# Exploring substitutions in a minibinder against a bacterial four helix bundle protein

The target is a four helix bundle protein from bacteria.

Target sequence: MKNFRTYQLAISFNREAAKLKLPAYLKDQLQRAAASIALNLAEGAGRFGRKDQRRFFNIALASLRECQAVLDLHSVENSPLKELADTLGAHLYKLMQAC

Starting minibinder: SLEEQKERIRQRYVKIMEDAYKELEKDPGNKFLKLFAKALKLFKARKLTQESFDEFVEAILASDEDSPYRDKMEMILSVMMILLFLDNQ

Predicted starting complex, target first:
């Protein structure tokens, strides 16, 4: 169940991102990018080739970086959401290394 | 679109679960067989609740760690969790 934790974190991040008060166009961008993290984790989970898995996990990581950029641009300071993004990123990176 | 991607992932995982069920049927003494059949039926019908999913996860955690199906079941659970979350958005 260790890899299961990465999926749990992706869901937690999506839930907390949905609660964030932002201008509508940025909130939409954040939520789409956050959903992309989860969907690309699910895409990678079903692949048997290590290169295929890593490709989807790389897309998930890029989507997380997009989320982090939105949070930085809108001065989301000292937010539990930023900490959750960092934790998710660390777990995503470990997941990619195991490929 | 995200909705198209979600549906494609769902259809693929229905097939993965069906194939896994066929493998489990080859060992009918497996305690996991009935639970997996229930989860698959509920998932296909879009009737899998958070409570039923949590029960399924607990049953898998309690299963034999050396099961040849353990890693595959963890993968299936991970995707089911994501799809349940996205369906409730």
């Amino acid at each position: 169940m260790k890899n299961f934790r990465t999926y749990q974190l992706a869901i937690s991040f999506n839930r907390e991102a949905a609660k964030l008060k932002l201008p509508a166009y940025l909130k939409d961008q954040l939520q789409r990018a956050a959903a992309s993290i989860a969907l690309n984790l699910a895409e990678g989970a079903g692949r048997f080739g290590r290169k295929d898995q890593r490709r989807f996990f790389n897309i998930a990581l890029a989507s997380l970086r997009e989320c982090q950029a939105v949070l930085d641009l809108h001065s989301v300071e000292n937010s539990p959401l930023k900490e959750l993004a960092d934790t998710l990123g660390a777990h995503l990176y470990k997941l990619m290394q195991a490929c | 679109s995200l909705e198209e991607q979600k549906e494609r992932i769902r259809q693929r995982y229905v097939k993965i679960m069906e194939d896994a069920y066929k493998e489990l049927e080859k060992d009918p003494g497996n305690k996991f067989l009935k639970l997996f059949a229930k989860a698959l039926k509920l998932f296909k019908a879009r009737k899998l609740t958070q409570e039923s999913f949590d029960e399924f996860v607990e049953a898998i955690l309690a299963s034999d760690e050396d099961s040849p199906y353990r890693d595959k079941m963890e993968m299936i659970l991970s995707v089911m969790m994501i799809l349940l979350f996205l369906d409730n958005q």

Every structure and every effect on binding described here is a computational prediction, not a measurement.

## L2D/I82F

In the starting design, our first incumbent, L2 in helix 1 rests against target L39, while I82 in helix 4 touches target Y7, A38 and A42. Predicted binding by the L2D/I82F mutant trails far behind that of the incumbent.

The mutant has no reliable bound structure to inspect. Aspartate may spoil a hydrophobic contact, or phenylalanine may be too bulky for its site, but the two effects cannot be separated.

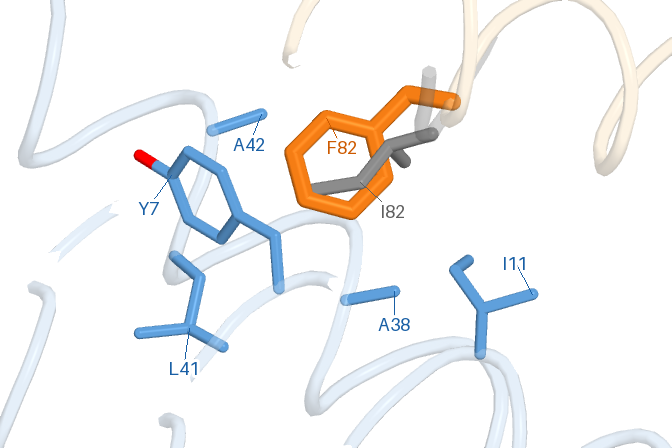
I82F beside target Y7, I11, A38, L41 and A42, with the old side chain in gray, the new one in orange and target residues in blue. These views use one predicted model apiece and draw its polar contacts as dashes; some don't hold up in repeat predictions, and the text doesn't count them.

## E74Y/L77M

Both substitutions fall in binder helix 4. E74 lies against target M1 and hydrogen bonds to its backbone, and L77 only grazes target F4. After E74Y/L77M, the predicted affinity for the target is lower, so the starting design stays.

Y74 still touches target M1 but loses the hydrogen bond, while M77 makes fuller contact with target F4. Possibly the added packing does not repay the lost bond.

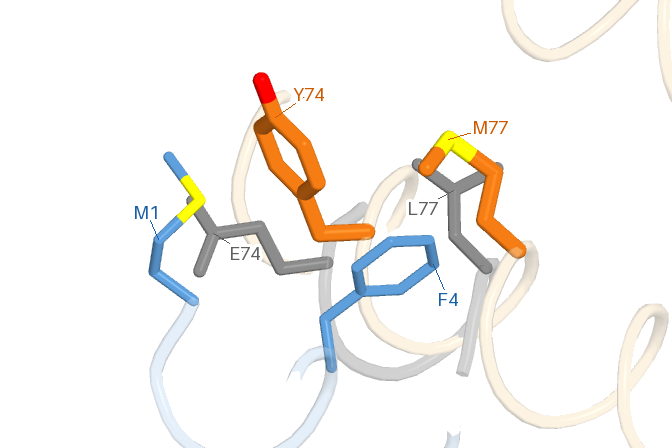
E74Y and L77M next to target M1 and F4.

## Y13F/F53K

Y13, in binder helix 1, sits against target G46 and hydrogen bonds to its backbone. F53, in helix 3, has no consistent contact with the target. For this binder, Y13F/F53K is predicted to hinder binding severely, and it is dropped.

No convincing complex emerges. Phenylalanine lacks the hydroxyl that tyrosine uses for hydrogen bonding, and a lysine at 53 could disturb the binder's own fold. Either might be responsible.

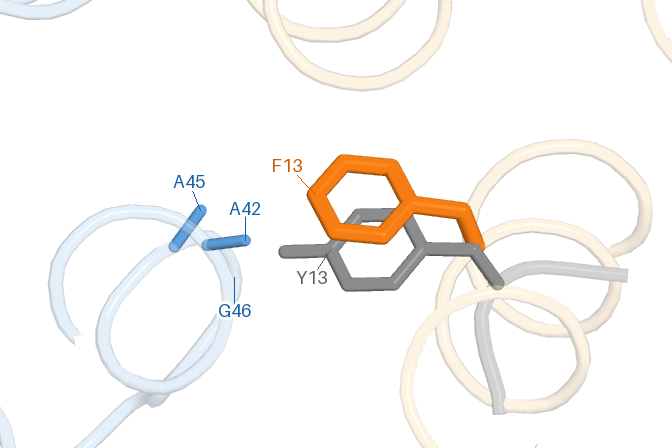
Y13F with target A42, A45 and G46.

## F85V

Near the end of binder helix 4, F85 spreads across target I11, N14 and R15. Modelled binding strength for the F85V mutant seems higher than for the incumbent, and the mutant takes its place.

V85 touches only target R15. Elsewhere, binder L2 reaches target R32, binder Y13 gains a hydrogen bond to the backbone of target A42, and binder Q50 gains one to target R15. Binder S78 and M81 both lose contact with target F4. These scattered changes suggest that the smaller side chain lets the whole binder settle a little differently.

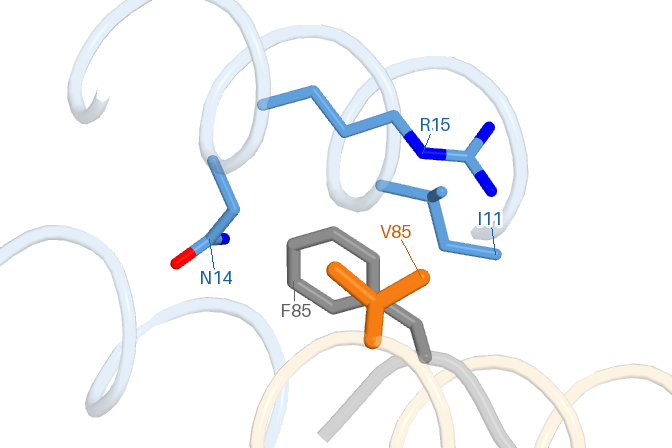
F85V facing target I11, N14 and R15.

## L86E

In the F85V incumbent, L86 of helix 4 nestles against target A35 and L39. If L86E is made, binding to the target is expected to be far poorer, so leucine stays.

The mutant cannot be placed on the target with confidence. A likely reason is that glutamate would have to shed water to sit on this nonpolar patch, where neither alanine nor leucine can compensate its charge.

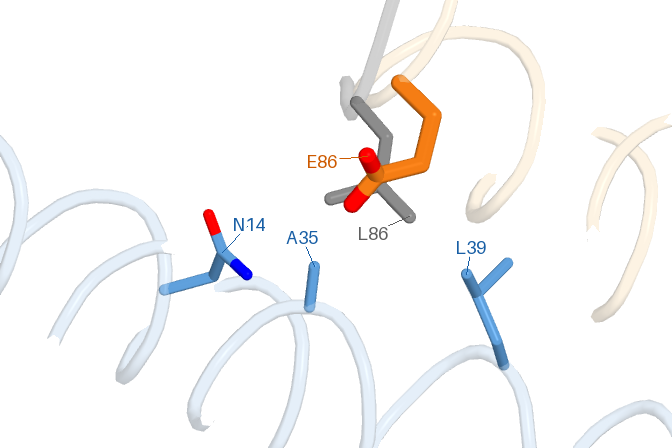
L86E near target N14, A35 and L39.

## M81F/L86P

On binder helix 4, M81 touches target I11, and L86 covers target A35 and L39. Computed binding by the M81F/L86P mutant falls well short of the incumbent's, and neither substitution is kept.

Again there is no dependable bound structure. Proline is a natural suspect, since it lacks the backbone NH that a helix uses for hydrogen bonding. However, a rigid ring at 81 may also fit less easily than flexible methionine.

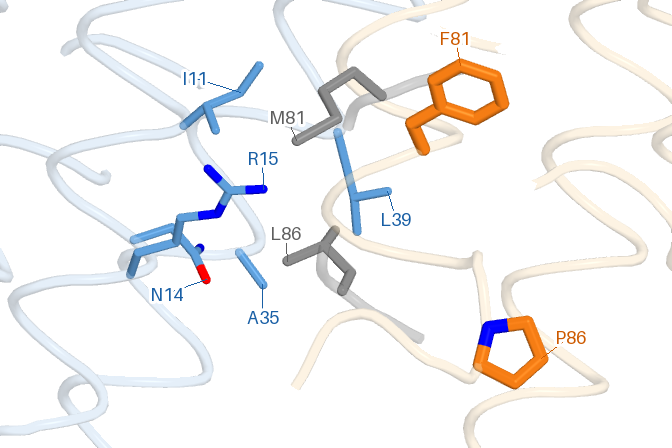
M81F and L86P with target I11, N14, R15, A35 and L39.

## R12I/L86I

R12, in binder helix 1, forms a salt bridge with target E43 but also lies near the positive charge of target R47. Binder L86 still contacts target A35 and L39. After R12I/L86I, the predicted affinity is higher, and both substitutions join F85V in the incumbent.

I12 rests on target G46, and I86 retains both of leucine's partners. Binder Q5 gains a hydrogen bond to target E43, and binder Y13 now leans on target A42. Meanwhile, binder L2 loses target R32, binder M75 loses target A45, and binder R8 comes close to the like charge of target R47.

Trading an arginine with mixed electrostatics for a nonpolar contact may help, especially as target E43 finds another partner. The gain could equally owe something to isoleucine's shape at 86.

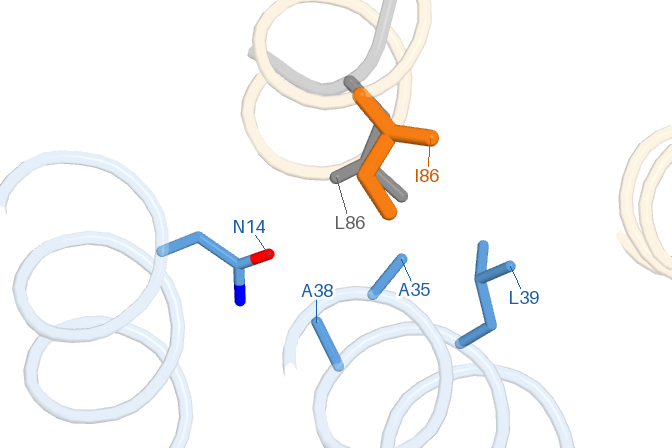
L86I alongside target N14, A35, A38 and L39.

## I16M/M81Y

I16, in binder helix 1, just brushes target G46, while M81 in helix 4 lies against target I11. For this binder, I16M/M81Y greatly hinders predicted binding, and the incumbent stands.

M16 makes no lasting contact with the target. Y81 keeps target I11 and adds a hydrogen bond to target R15. Binder I82 gains contact with target Y7, but binder Y13 no longer packs against target A42. The contacts alone do not explain so large a drop.

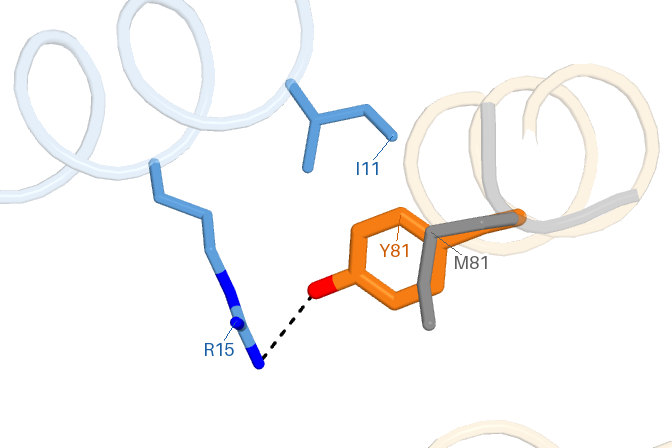
M81Y beside target I11 and R15.

## L2W/D71V

L2, at the start of binder helix 1, contacts target L39, and D71 in helix 4 contacts target M1. Computed binding strength for the L2W/D71V mutant seems far lower than for the incumbent, so both substitutions are discarded.

The bound arrangement is too uncertain to read contacts from. Tryptophan may be too large at 2, or valine may be a poor replacement for a small polar residue at 71.

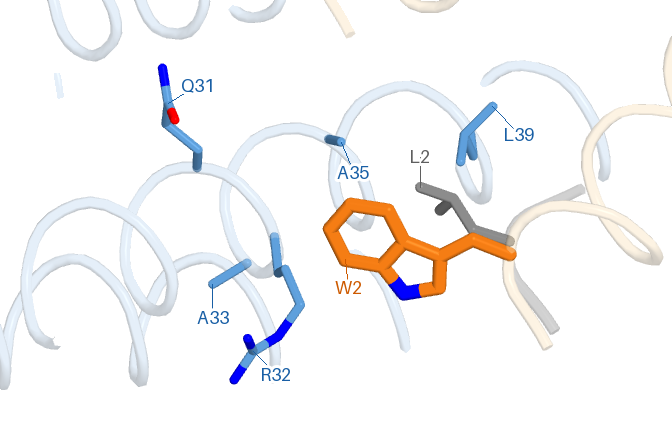
L2W with target Q31, R32, A33, A35 and L39.

## M81Y

Here binder M81, the helix 4 partner of target I11, becomes tyrosine with no accompanying substitution. If M81Y is made, binding is predicted to be much poorer, and methionine is retained.

Y81 again touches target I11 and hydrogen bonds to target R15. But binder Y13 loses its packing against target A42, binder M75 loses target Y7, and binder Q89 loses a hydrogen bond to the backbone of target N14. The ring may nudge the binder out of position, gaining one bond at the expense of others. M81Y could therefore account for the earlier I16M/M81Y result by itself.

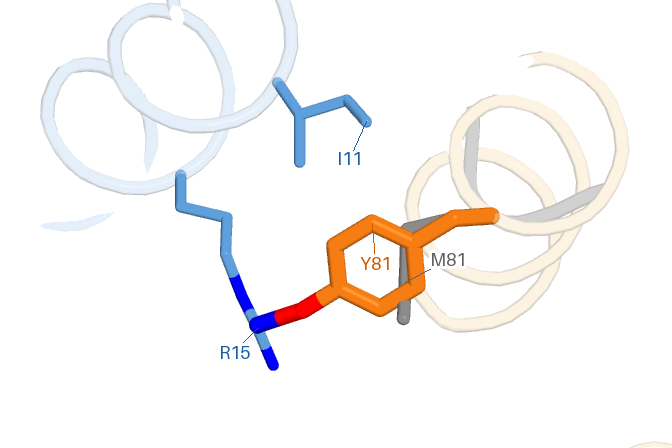
The single substitution M81Y, with target I11 and R15.

## Q50M/D71G

In this incumbent, Q50 of helix 3 makes only glancing contact with target R15, and D71 of helix 4 sits against target M1. Predicted binding by the Q50M/D71G mutant lags far behind that of the incumbent, which carries on unchanged.

M50 remains at the fringe of target R15, G71 has no stable target contact, and binder I82 picks up target Y7. Glycine removes a side chain and tends to loosen helices, making it a plausible cause, though losing the polar group at 50 may matter too.

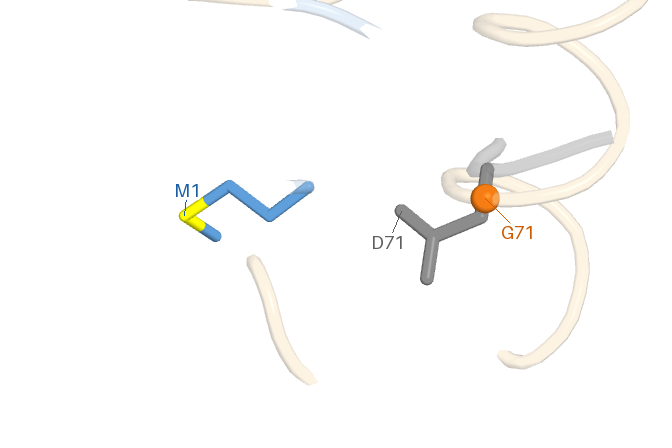
D71G next to target M1.

## L2M/D71N

This mutant alters binder L2, which touches target L39 from helix 1, and binder D71, which touches target M1 from helix 4. After L2M/D71N, the modelled affinity is higher, and the mutant becomes the incumbent.

Binder M2 spans target A35 and L39, and N71 hydrogen bonds to the backbone of target M1. Binder M75 also regains target A45. Methionine's flexible reach seems to suit the nonpolar patch, and asparagine can donate a hydrogen bond where charged aspartate cannot. Both are plausible contributors, but neither is tested alone.

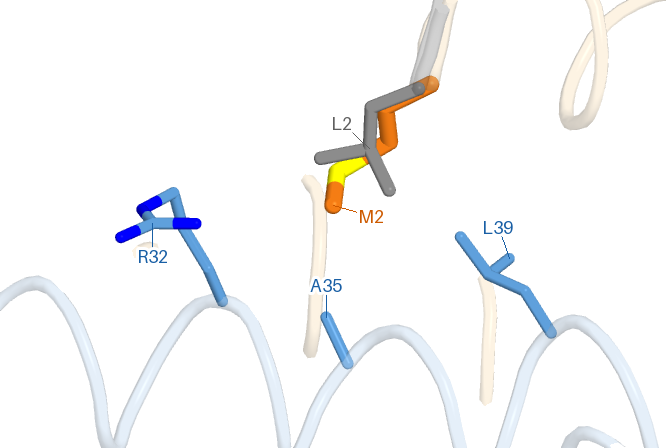
L2M near target R32, A35 and L39.

## Y13D

Y13 of binder helix 1 now lies against target A42 and G46 and hydrogen bonds to the backbone of both. For this binder, Y13D is expected to hinder binding sharply, so tyrosine stays.

No well-defined complex is predicted. Aspartate is probably too short to reproduce tyrosine's bonds, and it replaces a broad packing surface with a charge.

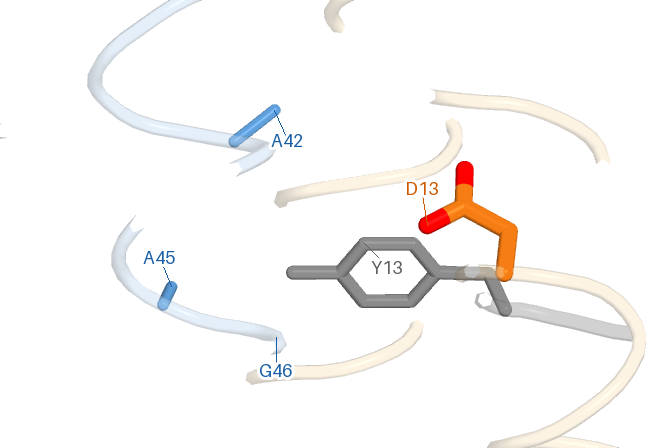
Y13D laid onto the earlier design's pose, with target A42, A45 and G46.

## M81Y in the L2M/D71N background

In the updated incumbent, M81 of helix 4 still rests on target I11. Predicted binding strength for the M81Y mutant seems much lower than for the incumbent, and the substitution is left behind.

This time the mutant has no trustworthy bound structure. The changes at 2 and 71 do not rescue tyrosine, which supports the idea that its ring fits poorly here.

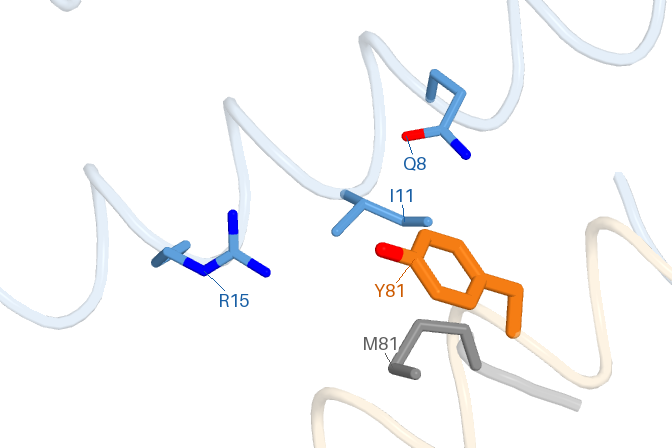
M81Y with target Q8, I11 and R15.

## Y13W/S78A

Binder Y13 engages target A42 and G46 through packing and backbone hydrogen bonds. S78, in binder helix 4, touches target Y7 and hydrogen bonds to target Q8. If Y13W/S78A is made, binding is expected to be far poorer, so the incumbent remains.

W13 keeps the bond to target A42 and lies on target A45 and G46, but the bond to G46 is gone. A78 touches target F4 and Y7 and cannot bond to Q8. Binder M75 and I82 gain contacts with target N3 and Y7, respectively. The extra packing apparently fails to replace the lost hydrogen bonds, though each substitution's share is unknown.

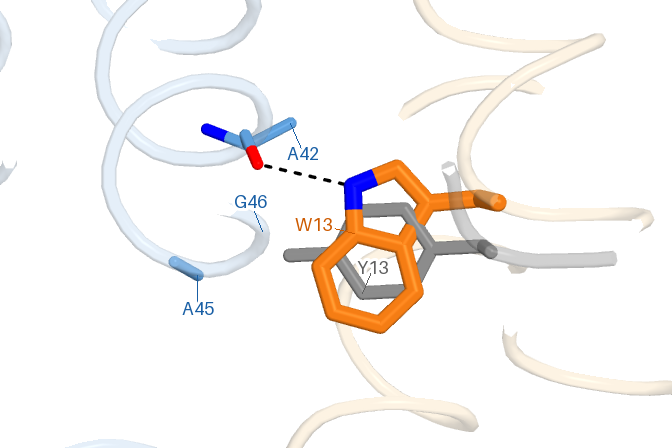
Y13W beside target A42, A45 and G46.

## Y13L

Leucine now replaces Y13, the binder helix 1 residue that both covers and hydrogen bonds to target A42 and G46. Computed binding by the Y13L mutant trails the incumbent's by a wide margin, and tyrosine is kept.

The mutant's position on the target is unresolved. Leucine offers neither a flat ring nor a hydroxyl, which suggests that hydrophobicity alone is not enough here.

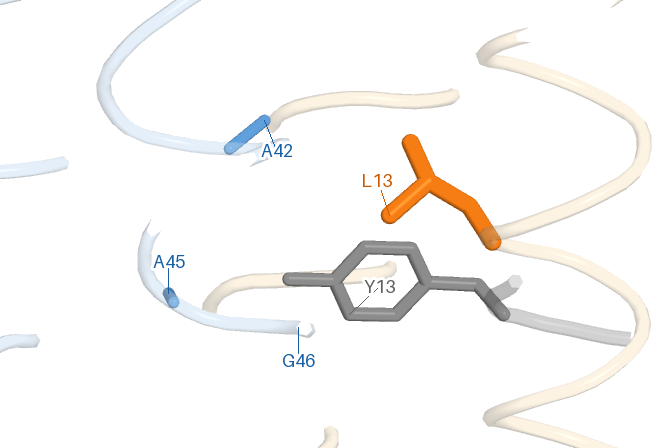
Y13L laid onto the earlier design's pose, with target A42, A45 and G46.

## L2M/R12I/D71N/F85V/L86I

The best design overall carries L2M/R12I/D71N/F85V/L86I. It is predicted to bind far better than the starting design, and its interface is modelled with confidence.

Final sequence: SMEEQKERIRQIYVKIMEDAYKELEKDPGNKFLKLFAKALKLFKARKLTQESFDEFVEAILASDEDSPYRNKMEMILSVMMILLVIDNQ

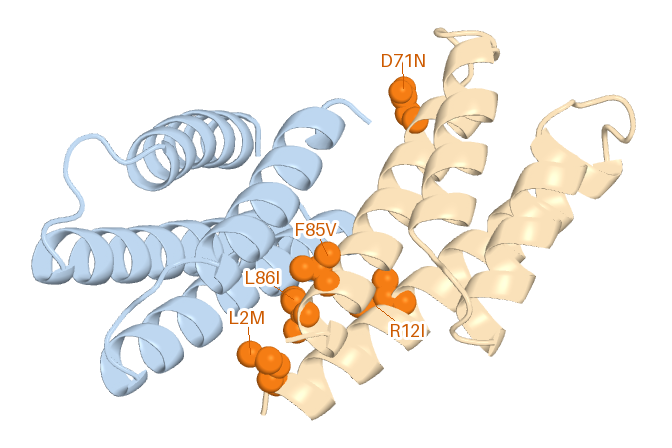
The whole final complex, with the target in pale blue, the binder in pale orange and the side chains that differ from the start as orange spheres.

## What this target wants from a binder

The predictions favor a largely nonpolar interface carried by binder helices 1 and 4. Target A35 and L39 are covered by medium-sized hydrophobic side chains, methionine at binder position 2 and isoleucine at 86. Binder I9, I12, V79 and I82 extend that surface across target A38, A42 and G46, although positions 9 and 79 are untested. Near target I11 and R15, the predictions prefer flexible methionine to tyrosine at binder position 81, and compact valine to phenylalanine at 85.

They also favor well-placed hydrogen bonds. The clearest case is tyrosine at binder position 13, which reaches the target backbone at the small residues A42 and G46. Every mutant that replaces it fares far worse. Small polar side chains also appear suitable at binder positions 71 and 78, where asparagine bonds to target M1 and serine to target Q8, though that evidence comes from paired substitutions.

The predictions argue against negative charge at binder positions 13 and 86, leucine at 13 and tyrosine at 81. Paired substitutions cast less certain doubt on aspartate or tryptophan at 2, glycine or valine at 71, phenylalanine at 81 or 82, and proline at 86. Overall, they favor side chains that fit without displacing the rest of the interface, even when a larger one offers an extra contact.